The target is a RelE/ParE family toxin from Phaeodactylibacter, the toxin half of a bacterial toxin-antitoxin pair. Its sequence: MVKKYKVRITPKARQDLSQIVQYLRRSESNTVATNVKRGIMEAIGRLETYPESHEAFKEISTEQVVFRRMLKWEYKIVYTVDKEELVVLVVKIYHSHQRQEEIIDELKS
The binder is a 90-residue helical miniprotein, and we started from this sequence: MKTKEEHLEYFRKKLRKYLKVMEKSKDLNTIKKAFITAIPYYRIFRFAFSDSKDSEEAKKKLEKIYKKFLKTVKRKFPKVYKEVIKKINQ

The two are predicted to dock like this:
């Protein structure tokens, strides 16, 4: 039986997405920004099923909480899977060119 | 504020569930593991509400929920509380 998860996006992750969209609207176009937002949101929505199929983000994971990272185009989406409550919690969205050390430090603080 | 309240309620539910496990268990390792597992969820939601001043009220509520949980654990499971807090402060 395929378990279906409720996908929740944190205020911080929503801010990340808003900043990406604003940047693309200014640097590219409204059309590009809208398409990127739609694509990222669709990828997040697909985490409803098989959310543990994406790579573990070992650098920030603990024995108690495993973080995972999904790639959509040049964007990385960091989330946790709560198998007890059937919740996927999206915590961070960032561009692949951002320094991984900065992302790790931010998530560990 | 609606999404923030949903996250706060999810956090309350997680803590209540772990506390219930601790209260029903006679095994000290089970009690310890439940307490240890609750701590990362606090850190996750503290990060989740670090976006802007718009989340300041949610952060205050998160702190109150967590402090109440810690007080309850310290009162009901003082040895487990002391051991776990000592370990995470290393």
């Amino acid at each position: 039986m395929v378990k279906k998860y409720k996908v929740r996006i944190t205020p911080k992750a929503r801010q990340d997405l808003s900043q990406i969209v604003q940047y693309l609207r200014r640097s590219e176009s409204n059309t590009v920004a809208t398409n990127v937002k739609r694509g990222i949101m669709e990828a997040i929505g697909r985490l409803e099923t098989y959310p543990e199929s994406h790579e573990a983000f070992k650098e920030i994971s603990t024995e108690q909480v495993v973080f995972r990272r999904m790639l959509k185009w040049e964007y990385k989406i960091v989330y946790t899977v709560d198998k007890e409550e059937l919740v996927v919690l999206v915590v961070k969205i960032y561009h692949s060119h951002q320094r991984q050390e900065e992302i790790i430090d931010e998530l560990k603080s | 504020m609606k999404t923030k309240e949903e996250h706060l309620e999810y956090f309350r539910k997680k803590l209540r569930k772990y506390l219930k496990v601790m209260e029903k268990s006679k095994d000290l390792n089970t009690i310890k593991k439940a307490f240890i597992t609750a701590i990362p969820y606090y850190r996750i939601f503290r990060f989740a509400f670090s976006d802007s001043k718009d989340s300041e009220e949610a952060k205050k509520k998160l702190e109150k929920i967590y402090k109440k949980f810690l007080k309850t654990v310290k009162r009901k499971f003082p040895k487990v509380y002391k051991e776990v807090i000592k370990k995470i402060n290393q």

Everything I describe here, structures and binding outcomes alike, was computed; none of it has been measured in a laboratory.

The site had three parts. Strand residues Arg8, Ile9, Asp82, Val87, Leu89 and Val91 formed the middle. Acidic Glu84 and Glu85 lay to one side, with Lys12, Arg14, Glu106 and Leu107 at the edges. The binder covered it with helix 1, helix 2 and the loop after helix 2. Each design was compared with the running best, which changed only when a design was predicted to bind better.

## Design 1

The p.Tyr10Asn/p.Phe45Ile variant's affinity for the target was predicted to decrease sharply. On helix 1, Tyr10 had hydrogen-bonded to target Asp82 and packed against Asp82, Glu85 and Val87. On helix 2, Phe45 had covered Leu89. Neither replacement could be placed with confidence. Both edits removed an aromatic ring, which may explain the loss, though the pair can't be separated.

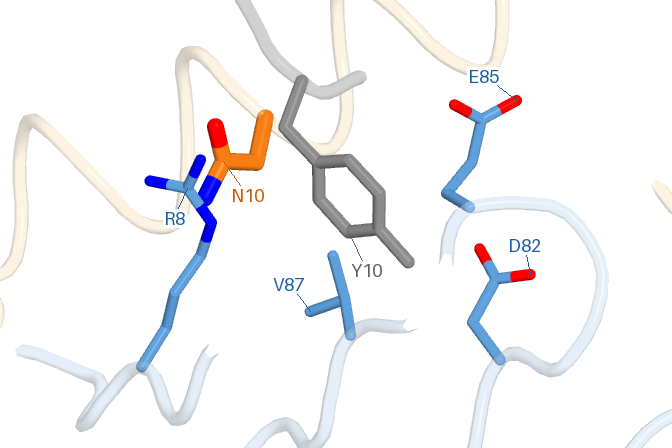
p.Tyr10Asn laid onto the earlier design's pose, with the old side chain gray, the new one orange and target residues Arg8, Asp82, Glu85 and Val87 blue. Throughout, dashed lines are the polar contacts of just the one model drawn; the text counts only contacts that most of the models share.

## Design 2

Judged against the running best, p.Tyr10Lys/p.Tyr41Phe was predicted to confer much diminished binding to the target. Lys10 replaced the same helix 1 tyrosine, while Tyr41, on helix 2, had only grazed Val65 and Asp82. The model again gave no dependable placement for either. Lysine could in principle pair with Asp82, but it has no ring to lay on Val87, which is a plausible reason for the loss.

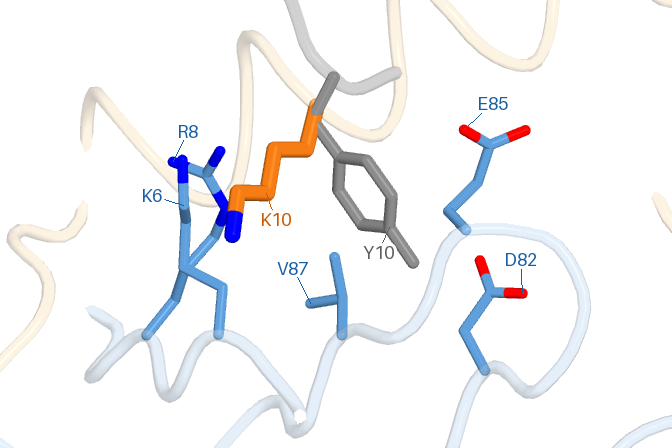
p.Tyr10Lys laid onto the earlier design's pose, near target residues Asp82, Glu85 and Val87.

## Design 3

With p.Lys4Leu/p.Phe47Arg engineered into the binder, the target was expected to find it a far looser partner. Phe47, on helix 2, had packed on Lys12, Val91, Glu106 and Leu107. Arg47 kept Glu106 and Leu107 and its side chain hydrogen-bonded to the backbone of Glu106, but it lost Lys12 and Val91. Lys4, on helix 1, had hardly met Pro11, and Leu4 made no lasting contact. Putting a positive charge near Lys12 probably hurt.

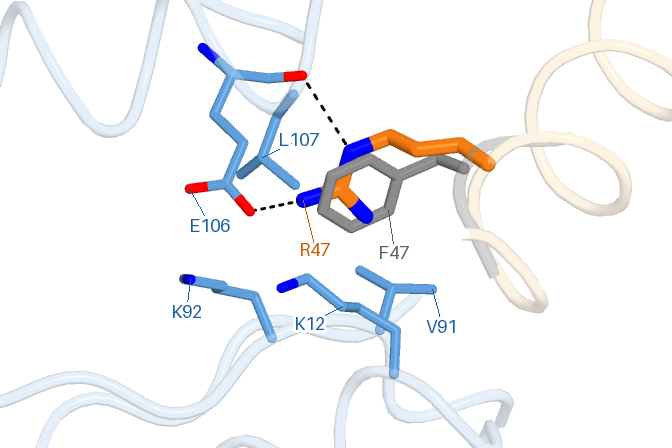
p.Phe47Arg beside target residues Lys12, Val91, Glu106 and Leu107.

## Design 4

Following p.Pro40Arg/p.Ala48Leu, the modelled complex with the target was much less stable. Both positions were on helix 2. Pro40 had packed on Val65; Ala48 had sat against Thr10, its backbone hydrogen-bonded to the backbone of Lys12. Neither new side chain had a reliable position. Leucine was perhaps too bulky for so close an approach, but Arg40 may share the blame.

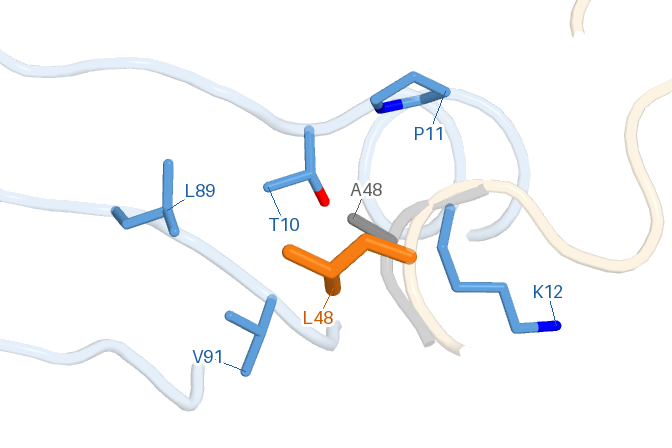
p.Ala48Leu near target residues Thr10, Pro11, Lys12 and Leu89.

## Design 5

The p.Lys4Ala/p.Glu6Asp variant's affinity for the target was predicted to be maintained. Both edits were on helix 1, at the fringe. Lys4 had made only slight contact with Pro11, and Ala4 made none that lasted; Glu6 and Asp6 alike just brushed Arg8. In the loop, Asp51 exchanged its packing on Lys12 for a salt bridge with it. With so little contact at stake, a flat result seems reasonable. The running best stood.

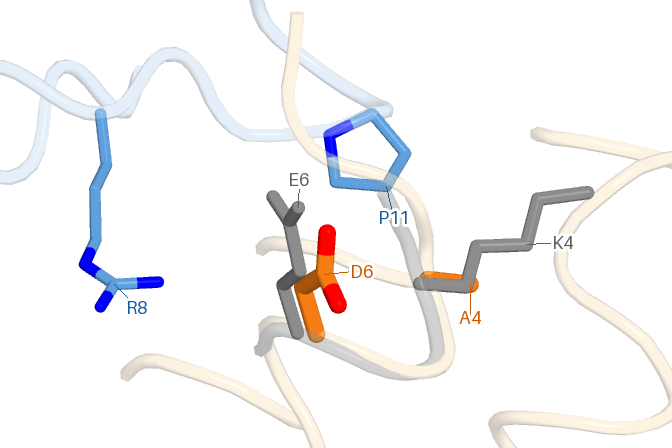
p.Lys4Ala/p.Glu6Asp with target residues Arg8 and Pro11.

## Design 6

Judged against the running best, p.Thr3Glu/p.Ile36Val was predicted to confer improved binding to the target. Thr3, near the start of helix 1, had scarcely met Ile9 and Arg14. Glu3 packed on Arg14 and formed a salt bridge with it. Val36, on helix 2, kept only a trace of the isoleucine's packing on Gln64. Elsewhere, Glu6 gained a backbone hydrogen bond to Arg8, and Tyr41 now packed on Val65. The new opposite-charge pair is the likeliest source of the gain, though the edits weren't tested apart. Both were carried forward in the new running best.

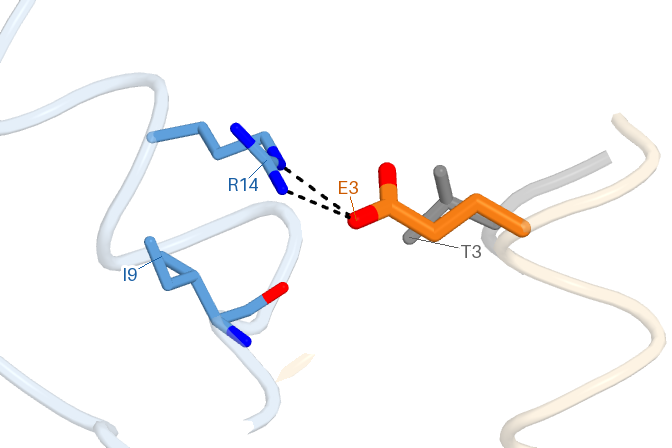
p.Thr3Glu with target residues Ile9 and Arg14.

## Design 7

With p.Lys13Met/p.Phe47Trp engineered into the binder, the target was expected to find it an unchanged partner. Trp47 kept all of Phe47's contacts, with Lys12, Lys92, Glu106 and Leu107, then added packing on Val91 and a side-chain hydrogen bond to that residue's backbone. Met13, on helix 1, packed on Glu85, where Lys13 had made no steady contact. Tyr41, however, lost Val65. Another large aromatic was evidently tolerated at 47, but the contacts don't show why the additions brought no gain. Neither edit was kept.

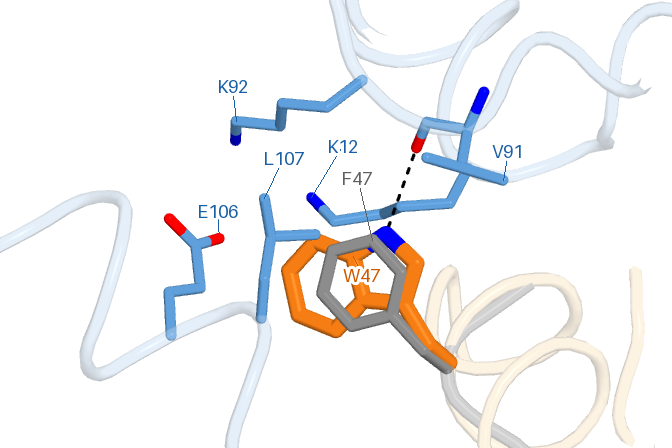
p.Phe47Trp with target residues Lys12, Val91, Lys92, Glu106 and Leu107.

## Design 8

Following p.Pro40Thr/p.Ala48Glu, the modelled complex with the target was much less stable. These were the two helix 2 positions from the fourth design, where Pro40 met Val65 and Ala48 met Thr10 and Lys12. Once more the model couldn't settle either new residue. Glutamate might have been expected to welcome Lys12, yet it is far larger than alanine, and size is the simpler suspect. Pro40 changed too, so that remains tentative.

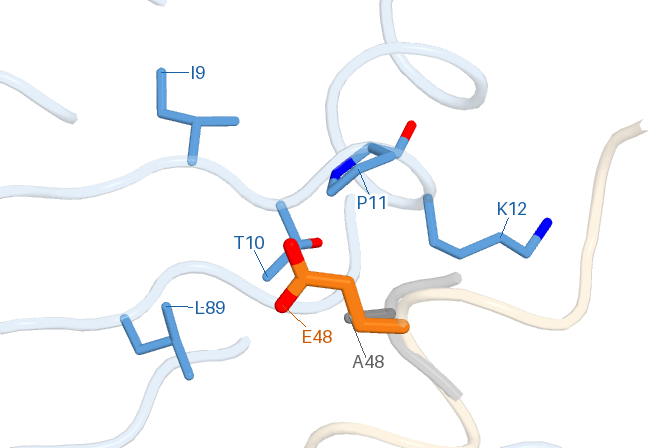
p.Ala48Glu laid onto the earlier design's pose, near target residues Thr10, Pro11 and Lys12.

## Design 9

The p.Ser50Gln/p.Asp51Tyr variant's affinity for the target was predicted to decrease sharply. In the loop after helix 2, Asp51 had packed on Pro11, Lys12 and Gln15, with its backbone hydrogen-bonded to Gln15. Tyr51 still packed on Lys12 and Gln15, but lost Pro11 and that hydrogen bond. Residue 50 touched Lys12 only lightly before and after. Swapping a small acid for a bulky ring beside a lysine may have disturbed the loop.

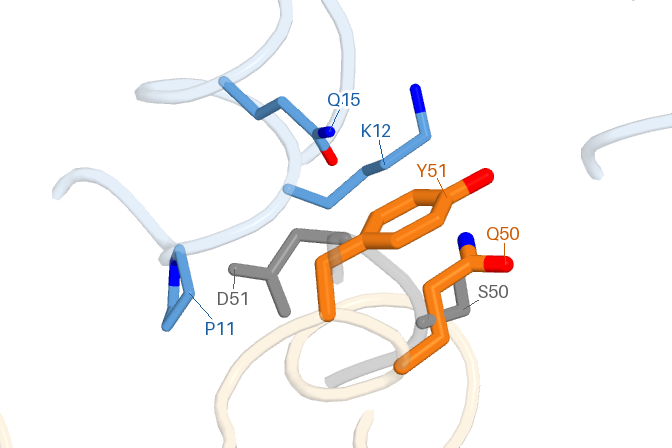
p.Ser50Gln/p.Asp51Tyr with target residues Pro11, Lys12 and Gln15.

## Design 10

Judged against the running best, p.Tyr10Phe/p.Lys14His was predicted to confer much diminished binding to the target. Phe10 kept its packing on Glu85 and Val87 but lost Asp82 entirely, hydrogen bond included. Next along helix 1, Lys14 had made salt bridges with Asp82 and Glu84; His14 managed one hydrogen bond to Asp82. Both edits weakened the hold on the acidic patch, a likely reason for the drop.

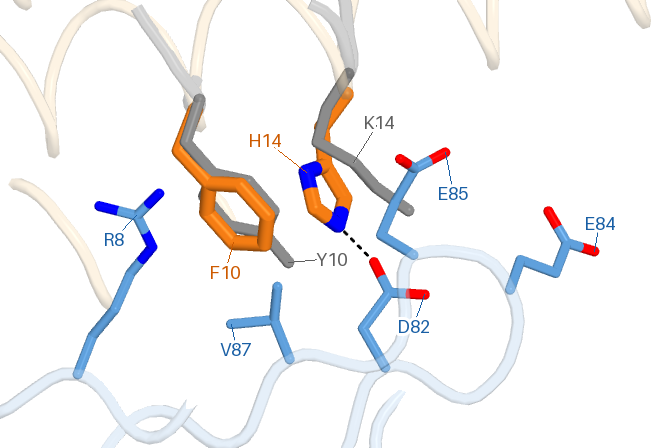
p.Tyr10Phe/p.Lys14His with target residues Asp82, Glu84, Glu85 and Val87.

## Design 11

With p.Thr37Ser/p.Phe47Tyr engineered into the binder, the target was expected to find it a tighter partner. Tyr47 still packed on Lys12, Glu106 and Leu107, gave up Lys92, and gained a hydrogen bond to Glu106. Ser37, also on helix 2, reduced the threonine's packing on Gln64 to a light touch. A ring that also carries a polar hydroxyl plausibly suits this mixed surface, though the pair was scored together. Both edits joined the running best.

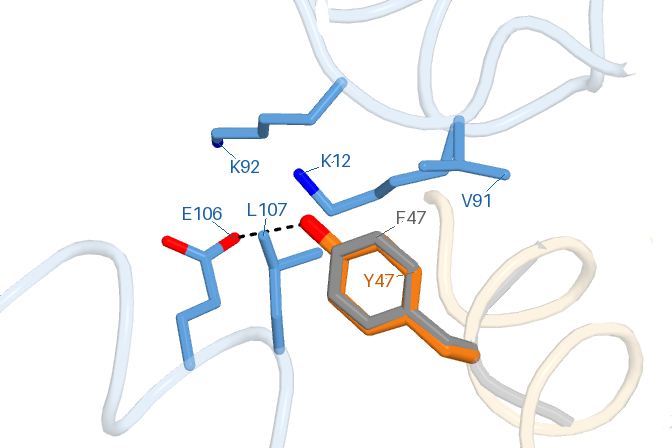
p.Phe47Tyr with target residues Lys12, Lys92, Glu106 and Leu107.

## Design 12

Following p.Leu19Met/p.Ile85Met, the modelled complex with the target was equally stable. Leu19 sat on helix 1 and Ile85 on helix 4, and neither touched the target before or after. One greasy side chain replaced another away from the interface, so little change was to be expected. The running best stayed as it was.

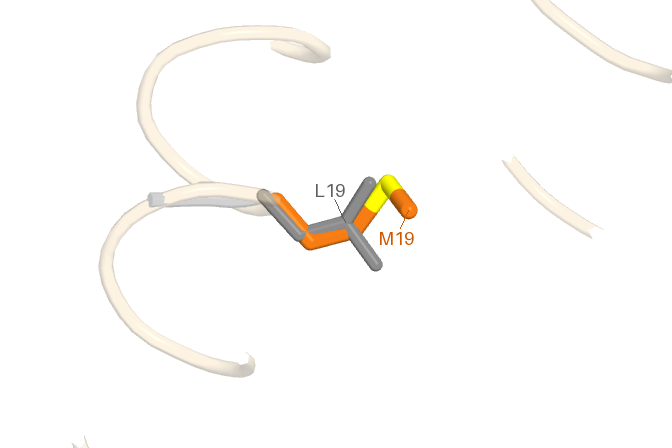
p.Leu19Met, with no target residue close enough to be drawn.

## Design 13

The p.Glu3Leu/p.Tyr41Asp variant's affinity for the target was predicted to decrease sharply. Leu3 packed on Pro11 and Arg14 but couldn't keep the salt bridge with Arg14. Asp41 merely skimmed Val65, where Tyr41 had packed. Other contacts went too: His7's hydrogen bond to the backbone of Ile9, Tyr10's packing on Asp82, and Lys14's salt bridge with Glu84. Losing the charge pair at 3 and the ring at 41 probably both mattered.

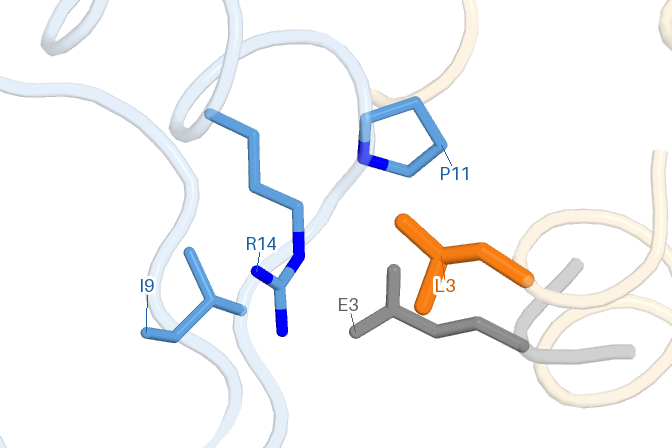
p.Glu3Leu with target residues Ile9, Pro11 and Arg14.

## Design 14

Judged against the running best, p.Glu3Asp/p.Tyr47Glu was predicted to confer much diminished binding to the target. Asp3 kept the salt bridge with Arg14, though not the packing. Glu47 lost Lys12 and Leu107 and was left packing on Glu106, acid against acid. That repulsion is the likelier culprit.

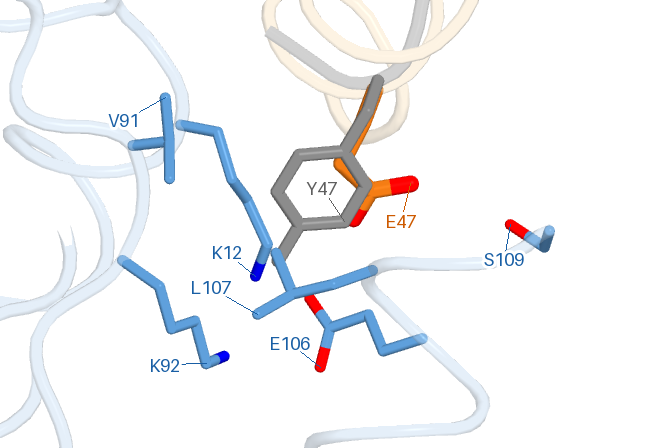
p.Tyr47Glu with target residues Lys12, Glu106 and Leu107.

## Design 15

With p.Lys14Glu/p.Tyr41Met engineered into the binder, the target was expected to find it a far looser partner. Glu14 placed a negative charge near Asp82 and Glu85, where Lys14 had made salt bridges with Asp82 and Glu84. Met41 lost Val65. Lys17 switched its salt bridge from Glu85 to Asp82, and Lys33 gained one with Glu63, but these didn't rescue the design. Like-charge repulsion at 14 is the plainest explanation.

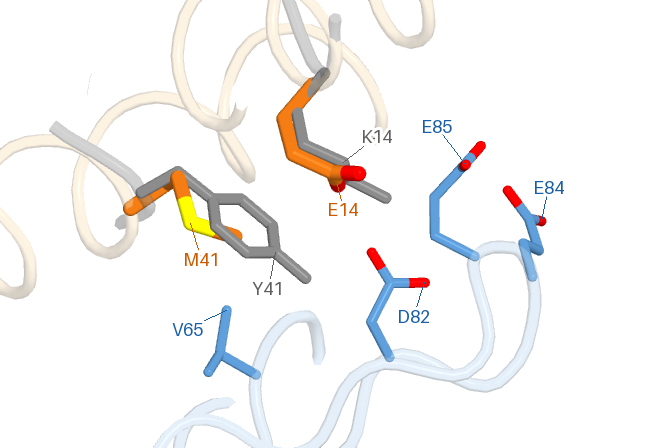
p.Lys14Glu/p.Tyr41Met with target residues Val65, Asp82, Glu84 and Glu85.

## Design 16

Following p.Tyr10Leu/p.Tyr47Arg, the modelled complex with the target was much less stable. Leu10 kept only Val87. Arg47 hydrogen-bonded widely, to Ser109 and to the backbone of Glu106, Leu107 and Ser109, but lost Lys12; Asp51 lost all its packing. Extra hydrogen bonds apparently didn't make up for two missing rings.

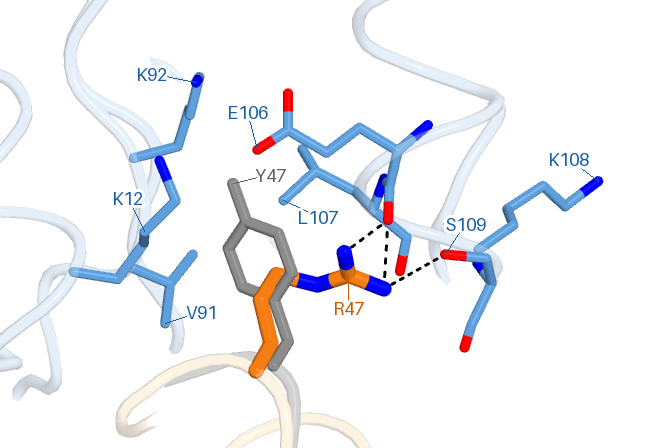
p.Tyr47Arg with target residues Lys12, Glu106, Leu107 and Ser109.

## Design 17

The p.Arg43Glu/p.Arg46Lys variant's affinity for the target was predicted to decrease, plainly but not drastically. On helix 2, Arg46's side chain had hydrogen-bonded to the backbone of Ser109; Lys46 made no steady contact. Glu43 only grazed Ser109, where Arg43 had touched nothing. The lost hydrogen bond may account for the drop.

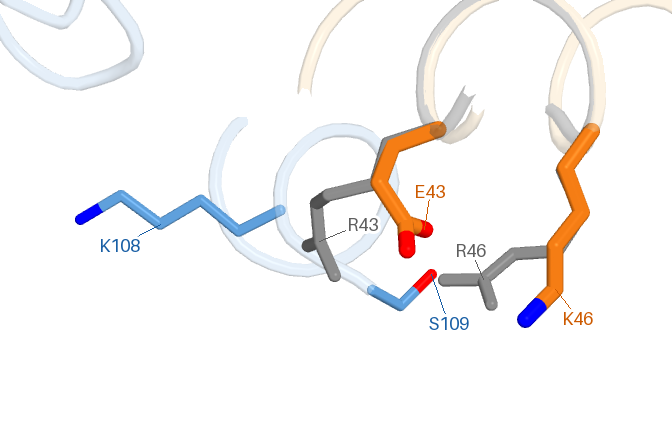
p.Arg43Glu/p.Arg46Lys with target residues Lys108 and Ser109.

## Design 18

Judged against the running best, p.Lys4Ile/p.Ile44Arg was predicted to confer much diminished binding to the target. Ile44, on helix 2, had packed on Phe67, and Lys4 on Pro11. Neither replacement settled into a credible position. A charged arginine is a poor match for Phe67's greasy surface, which probably contributed.

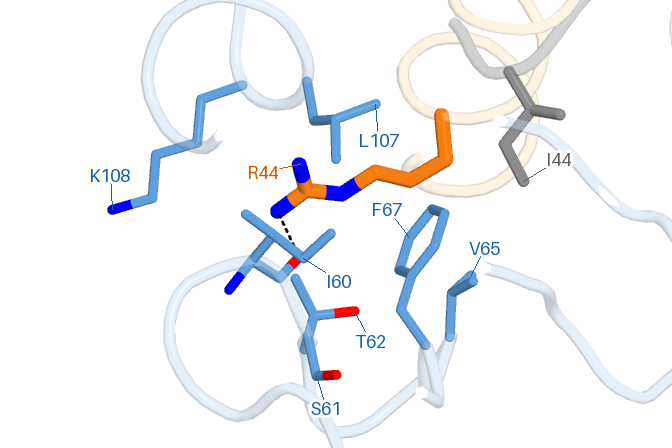
p.Ile44Arg near target residues Thr62, Val65, Phe67 and Leu107.

## Design 19

With p.Tyr47Val/p.Ser55His engineered into the binder, the target was expected to find it a far looser partner. Val47 barely reached Lys12, Glu106 and Ser109, and the hydrogen bond to Glu106 was gone. His55, in the loop, gained packing on Pro11, while Asp51 lost its own. Valine was probably too small to fill the tyrosine's place.

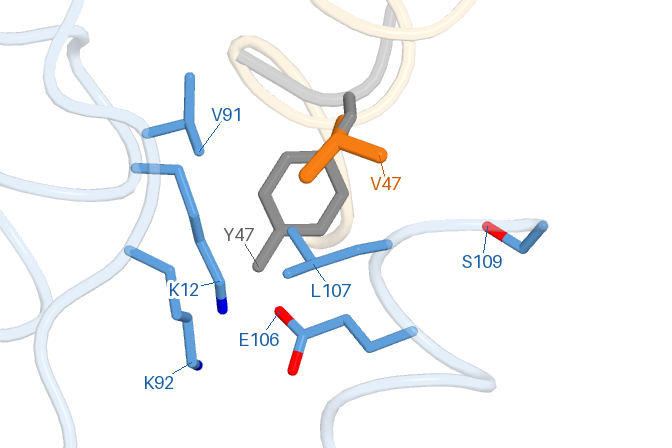
p.Tyr47Val with target residues Lys12, Glu106, Leu107 and Ser109.

## The overall best

The best design overall was the eleventh, which carried p.Thr3Glu/p.Ile36Val/p.Thr37Ser/p.Phe47Tyr and was predicted to bind better than the start. Its sequence: MKEKEEHLEYFRKKLRKYLKVMEKSKDLNTIKKAFVSAIPYYRIFRYAFSDSKDSEEAKKKLEKIYKKFLKTVKRKFPKVYKEVIKKINQ

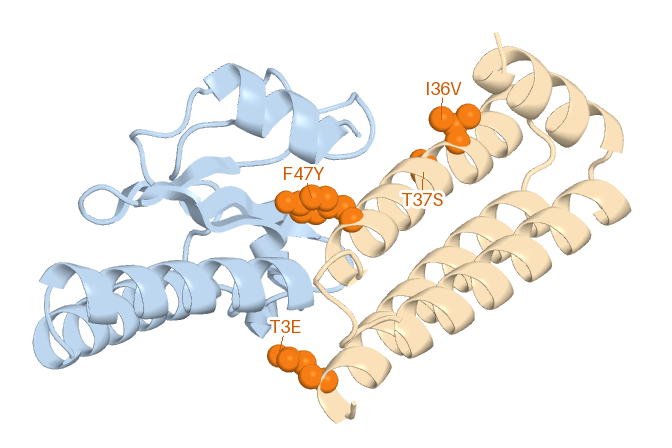
The whole complex, target pale blue and binder pale orange, with the side chains that differ from the start as orange spheres.

## What this target wants from a binder

The predictions favored tyrosine at 10, reaching Asp82 and Val87 together; Asn, Lys, Phe and Leu all fell far behind, though always beside a second edit. At 47 they favored a large aromatic over Lys12, Glu106 and Leu107. Phe and Trp served, Tyr came with a gain, and Arg, Glu and Val came with large losses.

Charge should oppose charge: lysine at 14 toward Asp82 and Glu84, and glutamate at 3 toward Arg14. At 48, small alanine looked best against Thr10 and Lys12, although Pro40 changed in both tests. More tentatively, the predictions favored keeping Tyr41 by Val65, Ile44 on Phe67, Arg46 at Ser109 and Asp51 in the loop.

What to avoid, then, is acid facing the Asp82 patch or Glu106, bulk at 48, and trading a well-packed ring for a few extra hydrogen bonds.